# A nanobody against a DUF3862 domain-containing protein

An isoleucine on a β-strand is the most distinctive residue of this site on a DUF3862 domain-containing protein from Gammaproteobacteria. In the starting complex, side chains from the nanobody's CDR1 and CDR3 gathered around it, while CDR2 faced a neighboring surface of loops and acidic residues.

Target sequence: MKFKNVLFMLSAIMLLSACSKLTKDNYQQLEVGMSEGEVKAILGSADNCSQNIGTLTCVWGDEESKHIKVRFIADAAITFSNNGL

Starting nanobody: QLQLVESGGGLVQAGGSMRLSCAASGTDTNQILGWHRQAPGKQRELVARIAGGRTRYDDSVKGRFTISRDNTKNTVYLQMNSLKVEDTAVYYCAAITYRITGTDLYYSKYWGQGTQVTVSS

Here is the predicted structure of the unmutated complex.
């Protein structure tokens, strides 16, 4: 009983520490020219990245729901879009 | 058609400074401008680029080189300080122009002819 309660509280703390970085405030920090690493420092690891010739498109979240999308050329962010923030 | 014209290269003593200039023709404001270099027997490598006022540098030049842009002249500069013999290379101006139409992204990459930088000990 008491051991399970401690494990539950530890699990809850871990869940709280994994709060979403998909926020309006974080989106507003994104600037043209940011590298992929600079964007990841704000948003964390992207959920999906798609490479095309000379371009990289990364999505944080689910593209069909709440998300942030960034496109890069030569490791420089050039477009930003979001939904559901 | 974007044309890139480099100037400012030459011979300099180690520890010295040199400024490279690259004038880009045209008035497109959607540009990523940068400098690459190619030392003898090596592949062309990125030195620095500027996009939207933000800069990136190769680790070997951080703190010594500064890239900047004059938007009114569409000219990019590379200020090179504390030069080392290892900086000896042909330096190439590079430009990527891009245009966004709806959801489509179009881009082209352009190179200058290169300018020799030689750092003597």
């Amino acid at each position: 009983m008491k051991f399970k309660n401690v494990l539950f509280m530890l699990s809850a703390i871990m869940l709280l520490s994994a709060c979403s970085k998909l926020t309006k405030d974080n989106y507003q920090q994104l600037e043209v020219g940011m590298s992929e690493g600079e964007v990841k420092a704000i948003l964390g690891s992207a959920d999906n990245c798609s490479q095309n010739i000379g371009t990289l498109t990364c999505v944080w979240g689910d593209e069909e729901s709440k998300h942030i999308k960034v496109r890069f050329i030569a490791d420089a962010a050039i477009t930003f879009s979001n939904n559901g923030l | 058609q974007l044309q890139l014209v480099e100037s400012g290269g030459g011979l300099v003593q180690a520890g010295g400074s040199m400024r490279l200039s690259c004038a880009a023709s045209g008035t497109d404001t959607n540009q990523i401008l940068g400098w690459h270099r190619q030392a003898p027997g090596k592949q062309r490598e990125l030195v620095a680029r500027i996009a939207g006022g933000r800069t990136r540098y190769d680790d070997s030049v951080k703190g010594r080189f500064t890239i900047s842009r004059d938007n009114t002249k569409n000219t990019v500069y590379l200020q090179m300080n504390s030069l080392k013999v290892e900086d000896t290379a042909v330096y190439y101006c590079a430009a990527i122009t891009y245009r966004i139409t709806g959801t489509d992204l179009y881009y082209s990459k352009y190179w200058g002819q290169g300018t020799q930088v030689t750092v003597s000990s």

All structures here were modeled, and the changes in binding estimated from them have not been checked by experiment. Numbering runs sequentially along each chain and follows no antibody scheme.

The isoleucine is target I73, and at the outset binder residues I32, I96, Y98, L105 and Y107 lay against it. In the binder's CDR2, R49 donated hydrogen bonds to the target's backbone, R54 paired with target E31 and E38, and R56 paired with target D75. Each design below was made from, and compared with, the best one up to that point, called the template. Mutations always refer to the binder.

## 1. R56L

The CDR2 mutation R56L raised predicted affinity. The arginine had rested against target S35 and formed a salt bridge with target D75, whereas leucine gave up both and simply packed against D75. An exposed ion pair often repays little of the cost of desolvating and ordering a long side chain, which may be why a compact nonpolar residue did better. This design became the template.

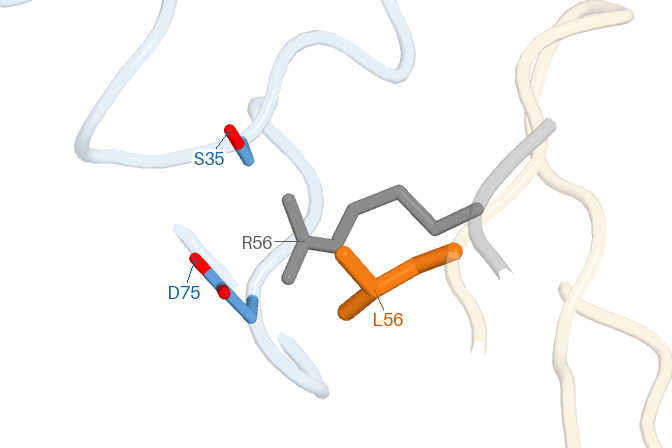
R56L beside target S35 and D75, with the old side chain in gray, the new one in orange and target residues in blue. These views use one predicted model apiece and draw its polar contacts as dashes; a bond that most other predictions lack is treated as absent in the text.

## 2. Y107W

With Y107W in CDR3, predicted affinity rose. Tyrosine had hydrogen-bonded to the backbone of target I53 and lain against G54, T55 and I73. Tryptophan retained only the contacts with G54 and I73, so the contacts alone do not explain the gain. Its broad ring may have covered this patch well without the need to desolvate a hydroxyl group. The mutation was carried forward.

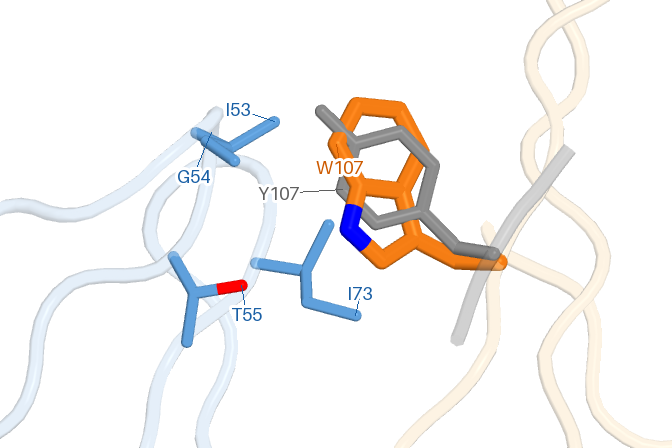
Y107W with target I53, G54, T55 and I73.

## 3. Q31I+G52A

Combining Q31I in CDR1 with G52A in CDR2 brought a rise in predicted affinity. Binder position 31 had no persistent contact with the target as either residue. At position 52, glycine had only grazed target V32, and alanine now packed against it. Elsewhere, binder I32 gained contact with target A74, binder R54 with target E31, and binder I100 with target I78.

A methyl group filling a small gap is a plausible cause, but neither mutation was tested alone and the credit cannot be divided. Both entered the template.

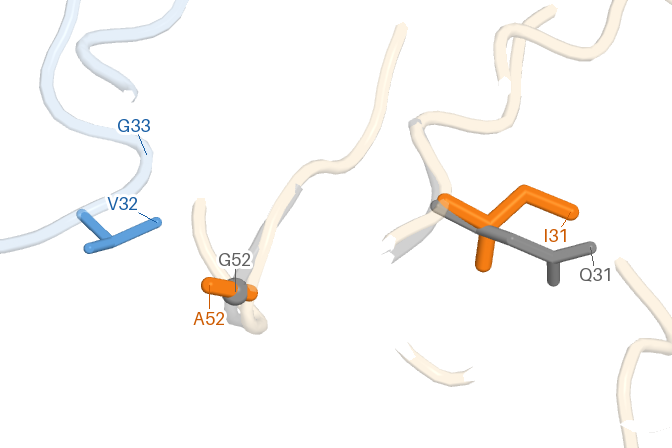
Q31I+G52A with target V32 and G33.

## 4. R49K+I100V

Predicted affinity fell sharply with R49K+I100V. In CDR2, R49 had hydrogen-bonded to the backbone of target G33, A74 and D75 while leaning on A76. Lysine kept the bonds to A74 and D75 and packed against D75, but lost G33 and A76. In CDR3, valine at position 100 held on to target T79 but no longer reached I78, and binder I32 also parted from target A74.

Lysine preserves the charge of arginine but lacks its flat, branched array of donors, which seems suited to bridging the two target loops. This design alone could not assign the loss to either mutation, and neither was kept.

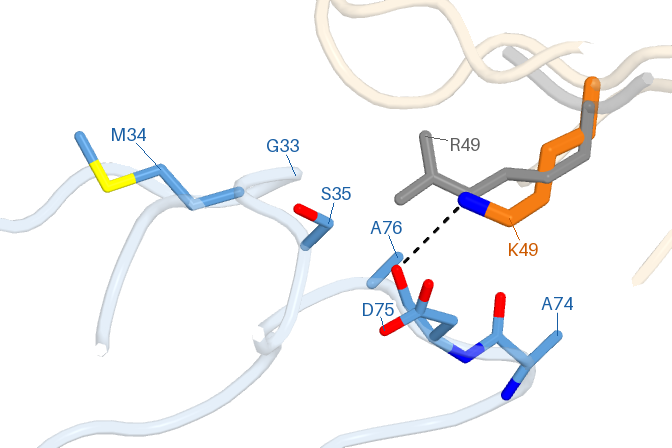
R49K among target G33, M34, S35, A74, D75 and A76.

## 5. R49D+L105I

The pair R49D+L105I caused a large fall in predicted affinity. The nanobody could not be placed reliably on the target, so only the former contacts can be interpreted. Aspartate cannot donate the hydrogen bonds that binder R49 had made to the target's backbone, and isoleucine changes the shape of the CDR3 side chain that had fitted against target R71 and I73. Either could have contributed, and the template was retained.

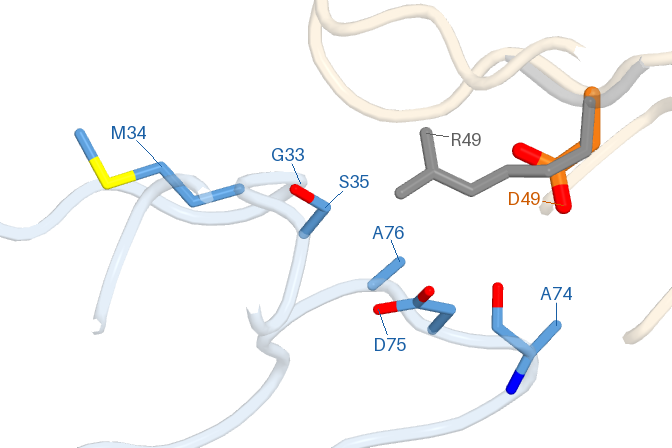
R49D laid onto the template's pose, near target G33, A74, D75 and A76.

## 6. R49W+L105K

When the same positions were changed by R49W+L105K, predicted affinity fell steeply. No trustworthy model of the complex emerged. A rigid indole is unlikely to reproduce arginine's hydrogen bonds between the target loops, and lysine would bring a charge close to target R71 and the nonpolar I73. The two effects could not be separated, and the design was set aside.

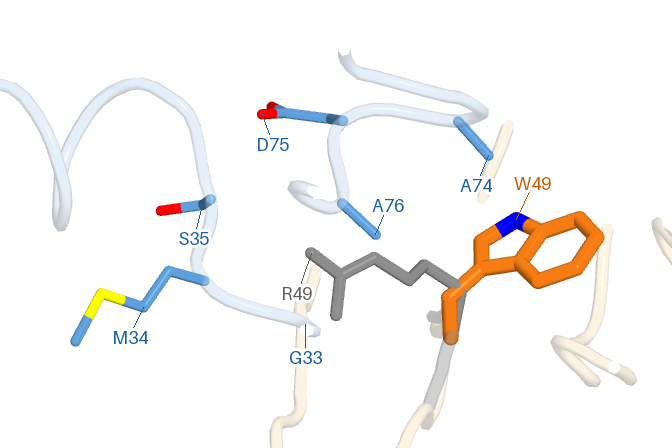
R49W superimposed on the template's pose, with target G33 to S35 and A74 to A76.

## 7. I100V

On its own, I100V left predicted affinity about the same. The shorter side chain again lost target I78 and kept T79, so that extra reach appeared dispensable. By inference, the large loss in design 4 came mainly from R49K, however conservative that exchange looks. The template kept its isoleucine.

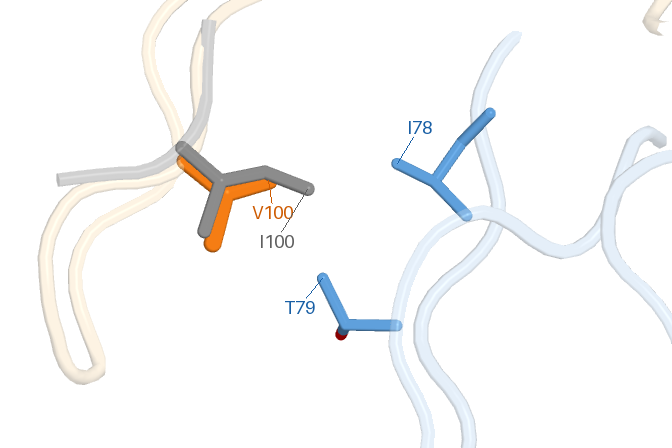
I100V next to target I78 and T79.

## 8. R54Q

The CDR2 mutation R54Q lowered predicted affinity. Arginine had stretched along target E31, G33 and M34, forming salt bridges with E31 and with E38 on a helix. Glutamine managed a hydrogen bond to E31 and contact with G33. In addition, binder I32 lost target A74 and binder W107 lost target I53.

Unlike the charge removed in design 1, this one seemed to earn its place, perhaps because it lay between acidic side chains and was supported by packing. R54 stayed.

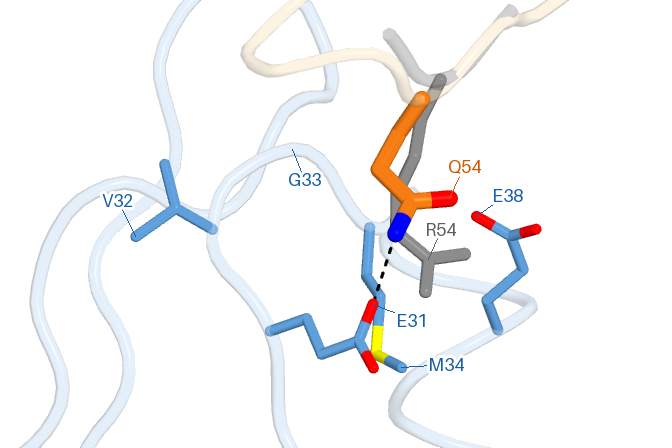
R54Q with target E31, V32, G33, M34 and E38.

## 9. W107V

Predicted affinity fell with W107V. In the template, tryptophan spanned target I53, G54 and I73, but valine reached only I73. Binder Y98 picked up a contact with target I73, while binder I100 lost target I78. A small branched side chain apparently could not cover both the strand and the adjacent loop, and the mutation was not adopted.

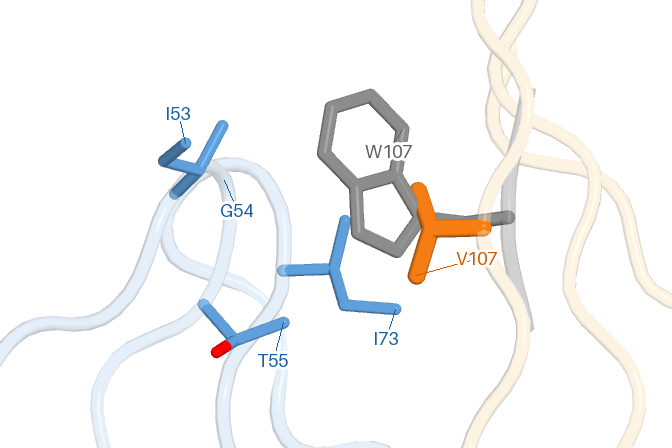
W107V with target I53, G54, T55 and I73.

## 10. T103D

Introducing T103D into CDR3 made no appreciable difference to predicted affinity. This residue hydrogen-bonded to target R71 through its own backbone, and aspartate preserved that bond. No salt bridge to R71 appeared, a reminder that neighboring opposite charges need not pair. Threonine remained in the template.

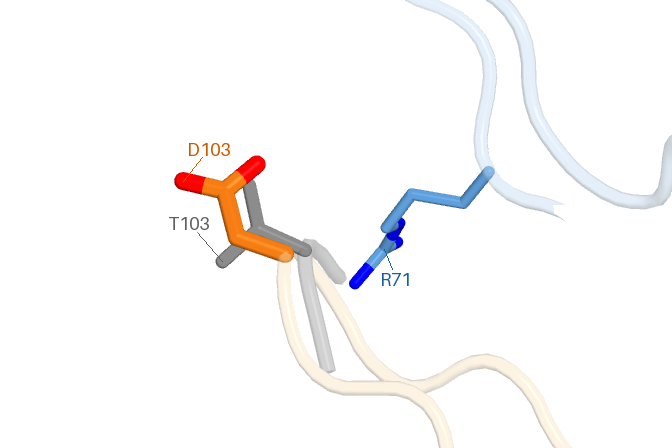
T103D beside target R71.

## 11. I32E+I100W

With I32E+I100W, predicted affinity dropped a long way. Binder I32 had nestled against target I73 and A74, and binder I100 against target I78 and T79, but the variant had no dependable binding geometry to compare with these. Glutamate would put a charge on a nonpolar surface, and tryptophan might crowd the strand. Their separate shares are unknown, and neither was carried forward.

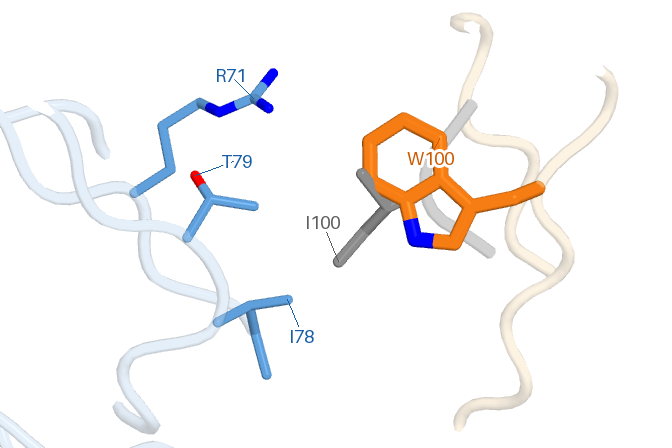
I100W laid onto the template's pose, near target R71, I78 and T79.

## 12. D28E+S108Y

Predicted affinity held roughly level with D28E+S108Y. Neither position 28 in CDR1 nor position 108 in CDR3 made lasting contact with the target, before or after mutation. The added bulk presumably found nothing on the target to engage, and the template was left as it was.

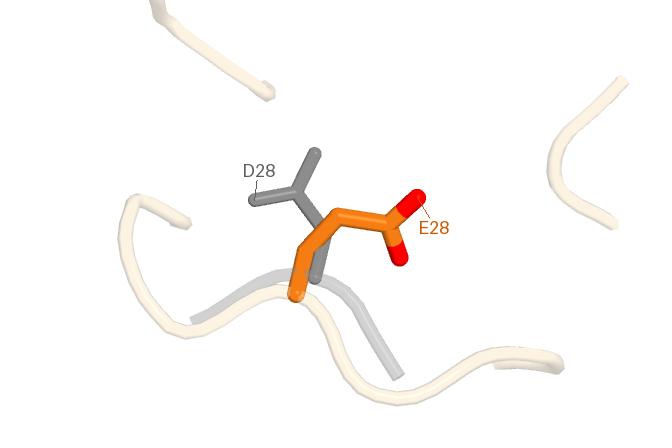
D28E, with no target residue close enough to be drawn.

## 13. Y98V

The CDR3 mutation Y98V led to a fall in predicted affinity. Tyrosine had lain against target I78, whereas valine touched I73 instead, and binder I100 also lost I78. Since design 7 had tolerated the loss of that I100 contact, the likelier cause was removal of the ring, which left I78 poorly covered. Y98 was retained.

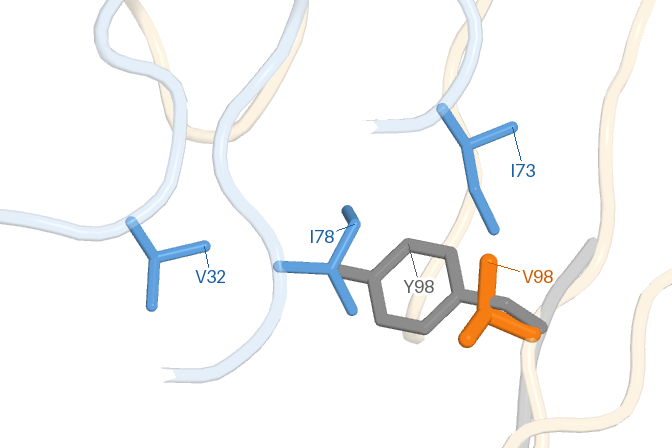
Y98V with target V32, I73 and I78.

## 14. R49L+W107T

For R49L+W107T, predicted affinity was far below that of the template. The modeled placement was too uncertain to assign new contacts. Leucine has no side-chain donors for the backbone of target G33, A74 and D75, and threonine is probably too small to span target I53, G54 and I73. Designs 4 and 9 suggest that both mutations were costly, and both were discarded.

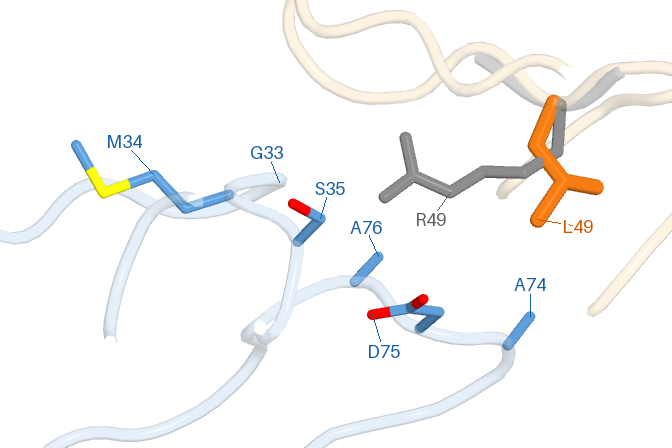
R49L placed in the template's pose, among target G33, A74, D75 and A76.

## 15. D28E

Taken alone, D28E left predicted affinity essentially unchanged. Glutamate, like aspartate, found no stable partner on the target. Read with design 12, this implies that S108Y was also close to neutral and that the pair had not concealed opposing effects. The template kept D28.

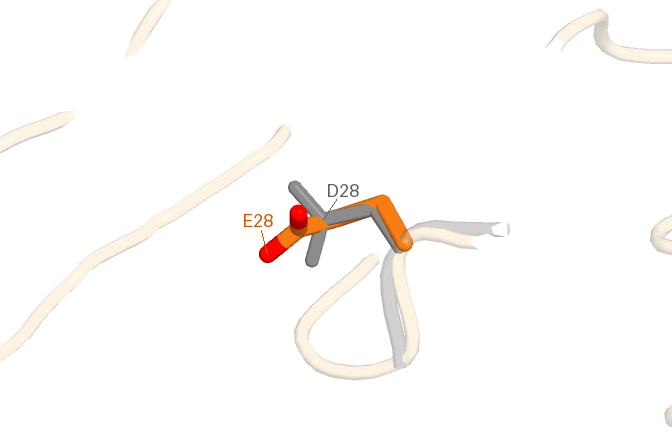
D28E in the binder, with no target residue near enough to show.

## 16. L56P+Y98F

A large fall in predicted affinity followed L56P+Y98F. Proline gave up leucine's contact with target D75, while phenylalanine still lay against target I78. Packing was also lost between binder I32 and target A74, binder R54 and target E31, and binder I100 and target I78.

Proline restricts the backbone and removes an amide hydrogen, so a distorted CDR2 could account for such scattered losses. A role for the missing tyrosine hydroxyl cannot be excluded, however. Neither mutation was kept.

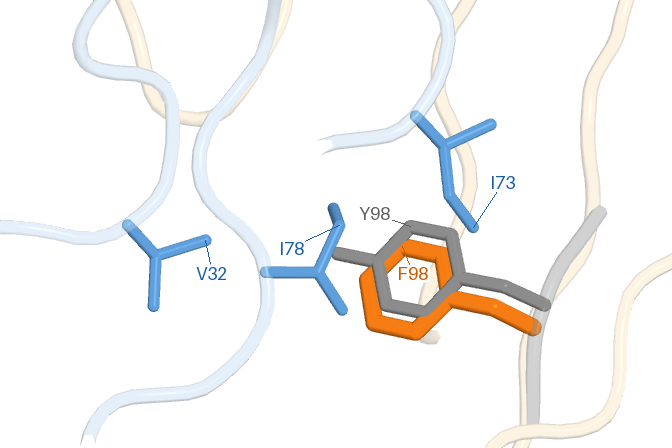
Y98F with target V32, I73 and I78.

## 17. I32D

The single CDR1 mutation I32D sent predicted affinity sharply down. Isoleucine had supplied a nonpolar partner for target I73 and A74, and with aspartate no credible bound arrangement was found. Burying a carboxylate there would probably strip away its water and offer nothing in return. The same reasoning may apply to I32E in design 11. The template was unchanged.

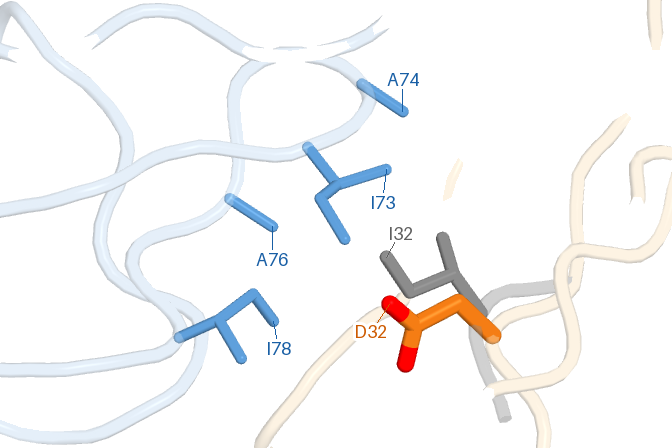
I32D laid onto the template's pose, near target I73, A74, A76 and I78.

## 18. W107F

With W107F, predicted affinity stayed about where it was. Phenylalanine kept target G54 and I73 and exchanged I53 for T55, while binder I100 lost target I78. Phenylalanine thus matched tryptophan, whereas valine and, in an earlier template, tyrosine ranked below it. The position seems to favor an aromatic face without a hydroxyl group. Tryptophan remained in place.

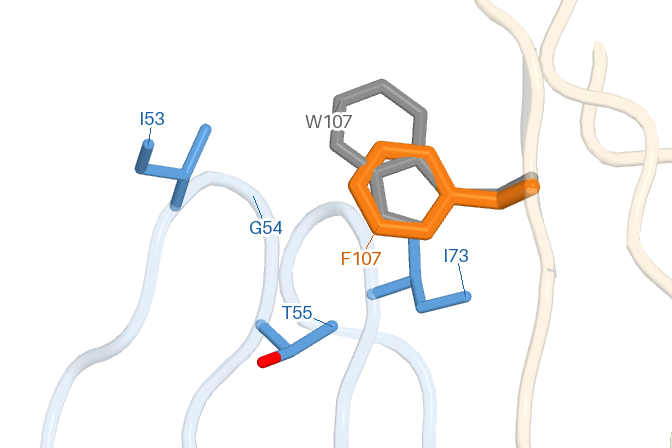
W107F with target I53, G54, T55 and I73.

## 19. L105Q

Predicted affinity fell heavily with L105Q in CDR3. Leucine had fitted against target R71 and I73, but glutamine only brushed R71 and I78. Binder T103 lost its backbone hydrogen bond to target R71, and binder I100 and W107 lost target I78 and I53, respectively. The leucine therefore appears to seat much of CDR3, a task that a polar residue of similar size did not perform. The mutation was rejected.

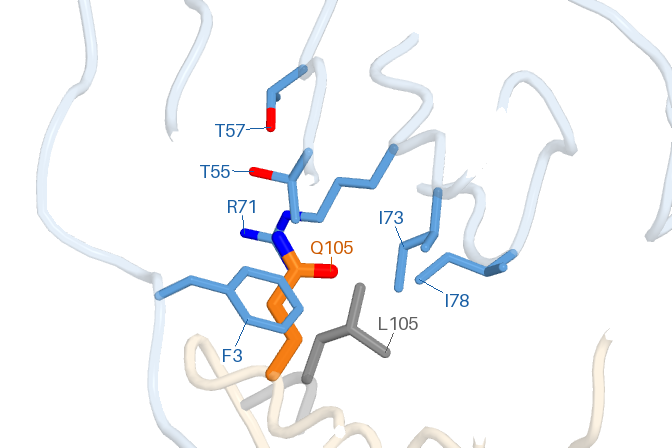
L105Q among target F3, T55, T57, R71, I73 and I78.

## The resulting nanobody

The best of the series was design 3, which carried Q31I+G52A+R56L+Y107W. Its predicted affinity was far above that of the starting nanobody, and its interface was modeled with confidence.

Final sequence: QLQLVESGGGLVQAGGSMRLSCAASGTDTNIILGWHRQAPGKQRELVARIAAGRTLYDDSVKGRFTISRDNTKNTVYLQMNSLKVEDTAVYYCAAITYRITGTDLYWSKYWGQGTQVTVSS

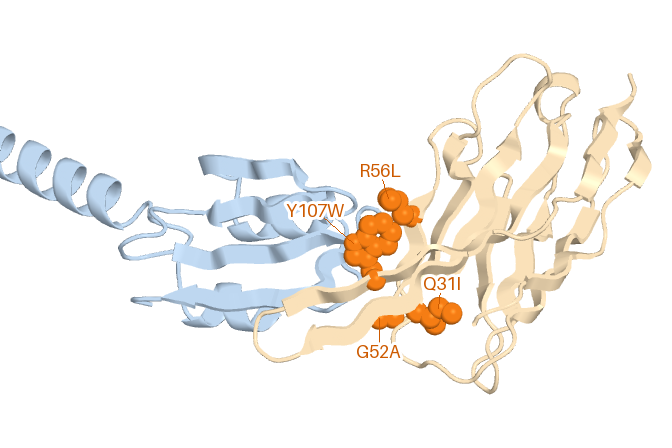
The final complex, with the target in pale blue, the binder in pale orange and the side chains that differ from the start as orange spheres.

## What the target wants from a binder

The predictions favor a nonpolar cover over target I73 and I78. On the binder, this means isoleucine at 32, leucine at 105, tryptophan or phenylalanine at 107 to reach the loop around target G54, and tyrosine in preference to valine at 98. Binder I96 also touched target I73 but was never varied.

Beside that patch, the models favor two binder arginines. R49 links target loops through their backbone, and even lysine appeared a poor substitute, while R54 pairs with target E31 and E38. Charge was not favored everywhere, since leucine outranked arginine at binder position 56. Alanine at 52, against target V32, was favored together with isoleucine at 31. The binder tolerated glutamate at 28, valine at 100, aspartate at 103 and tyrosine at 108 without predicted gain.

The predictions argue against an acidic residue at binder position 32, a polar one at 105, a small one at 98 or 107, the replacement of either R49 or R54 and, less certainly, proline at 56.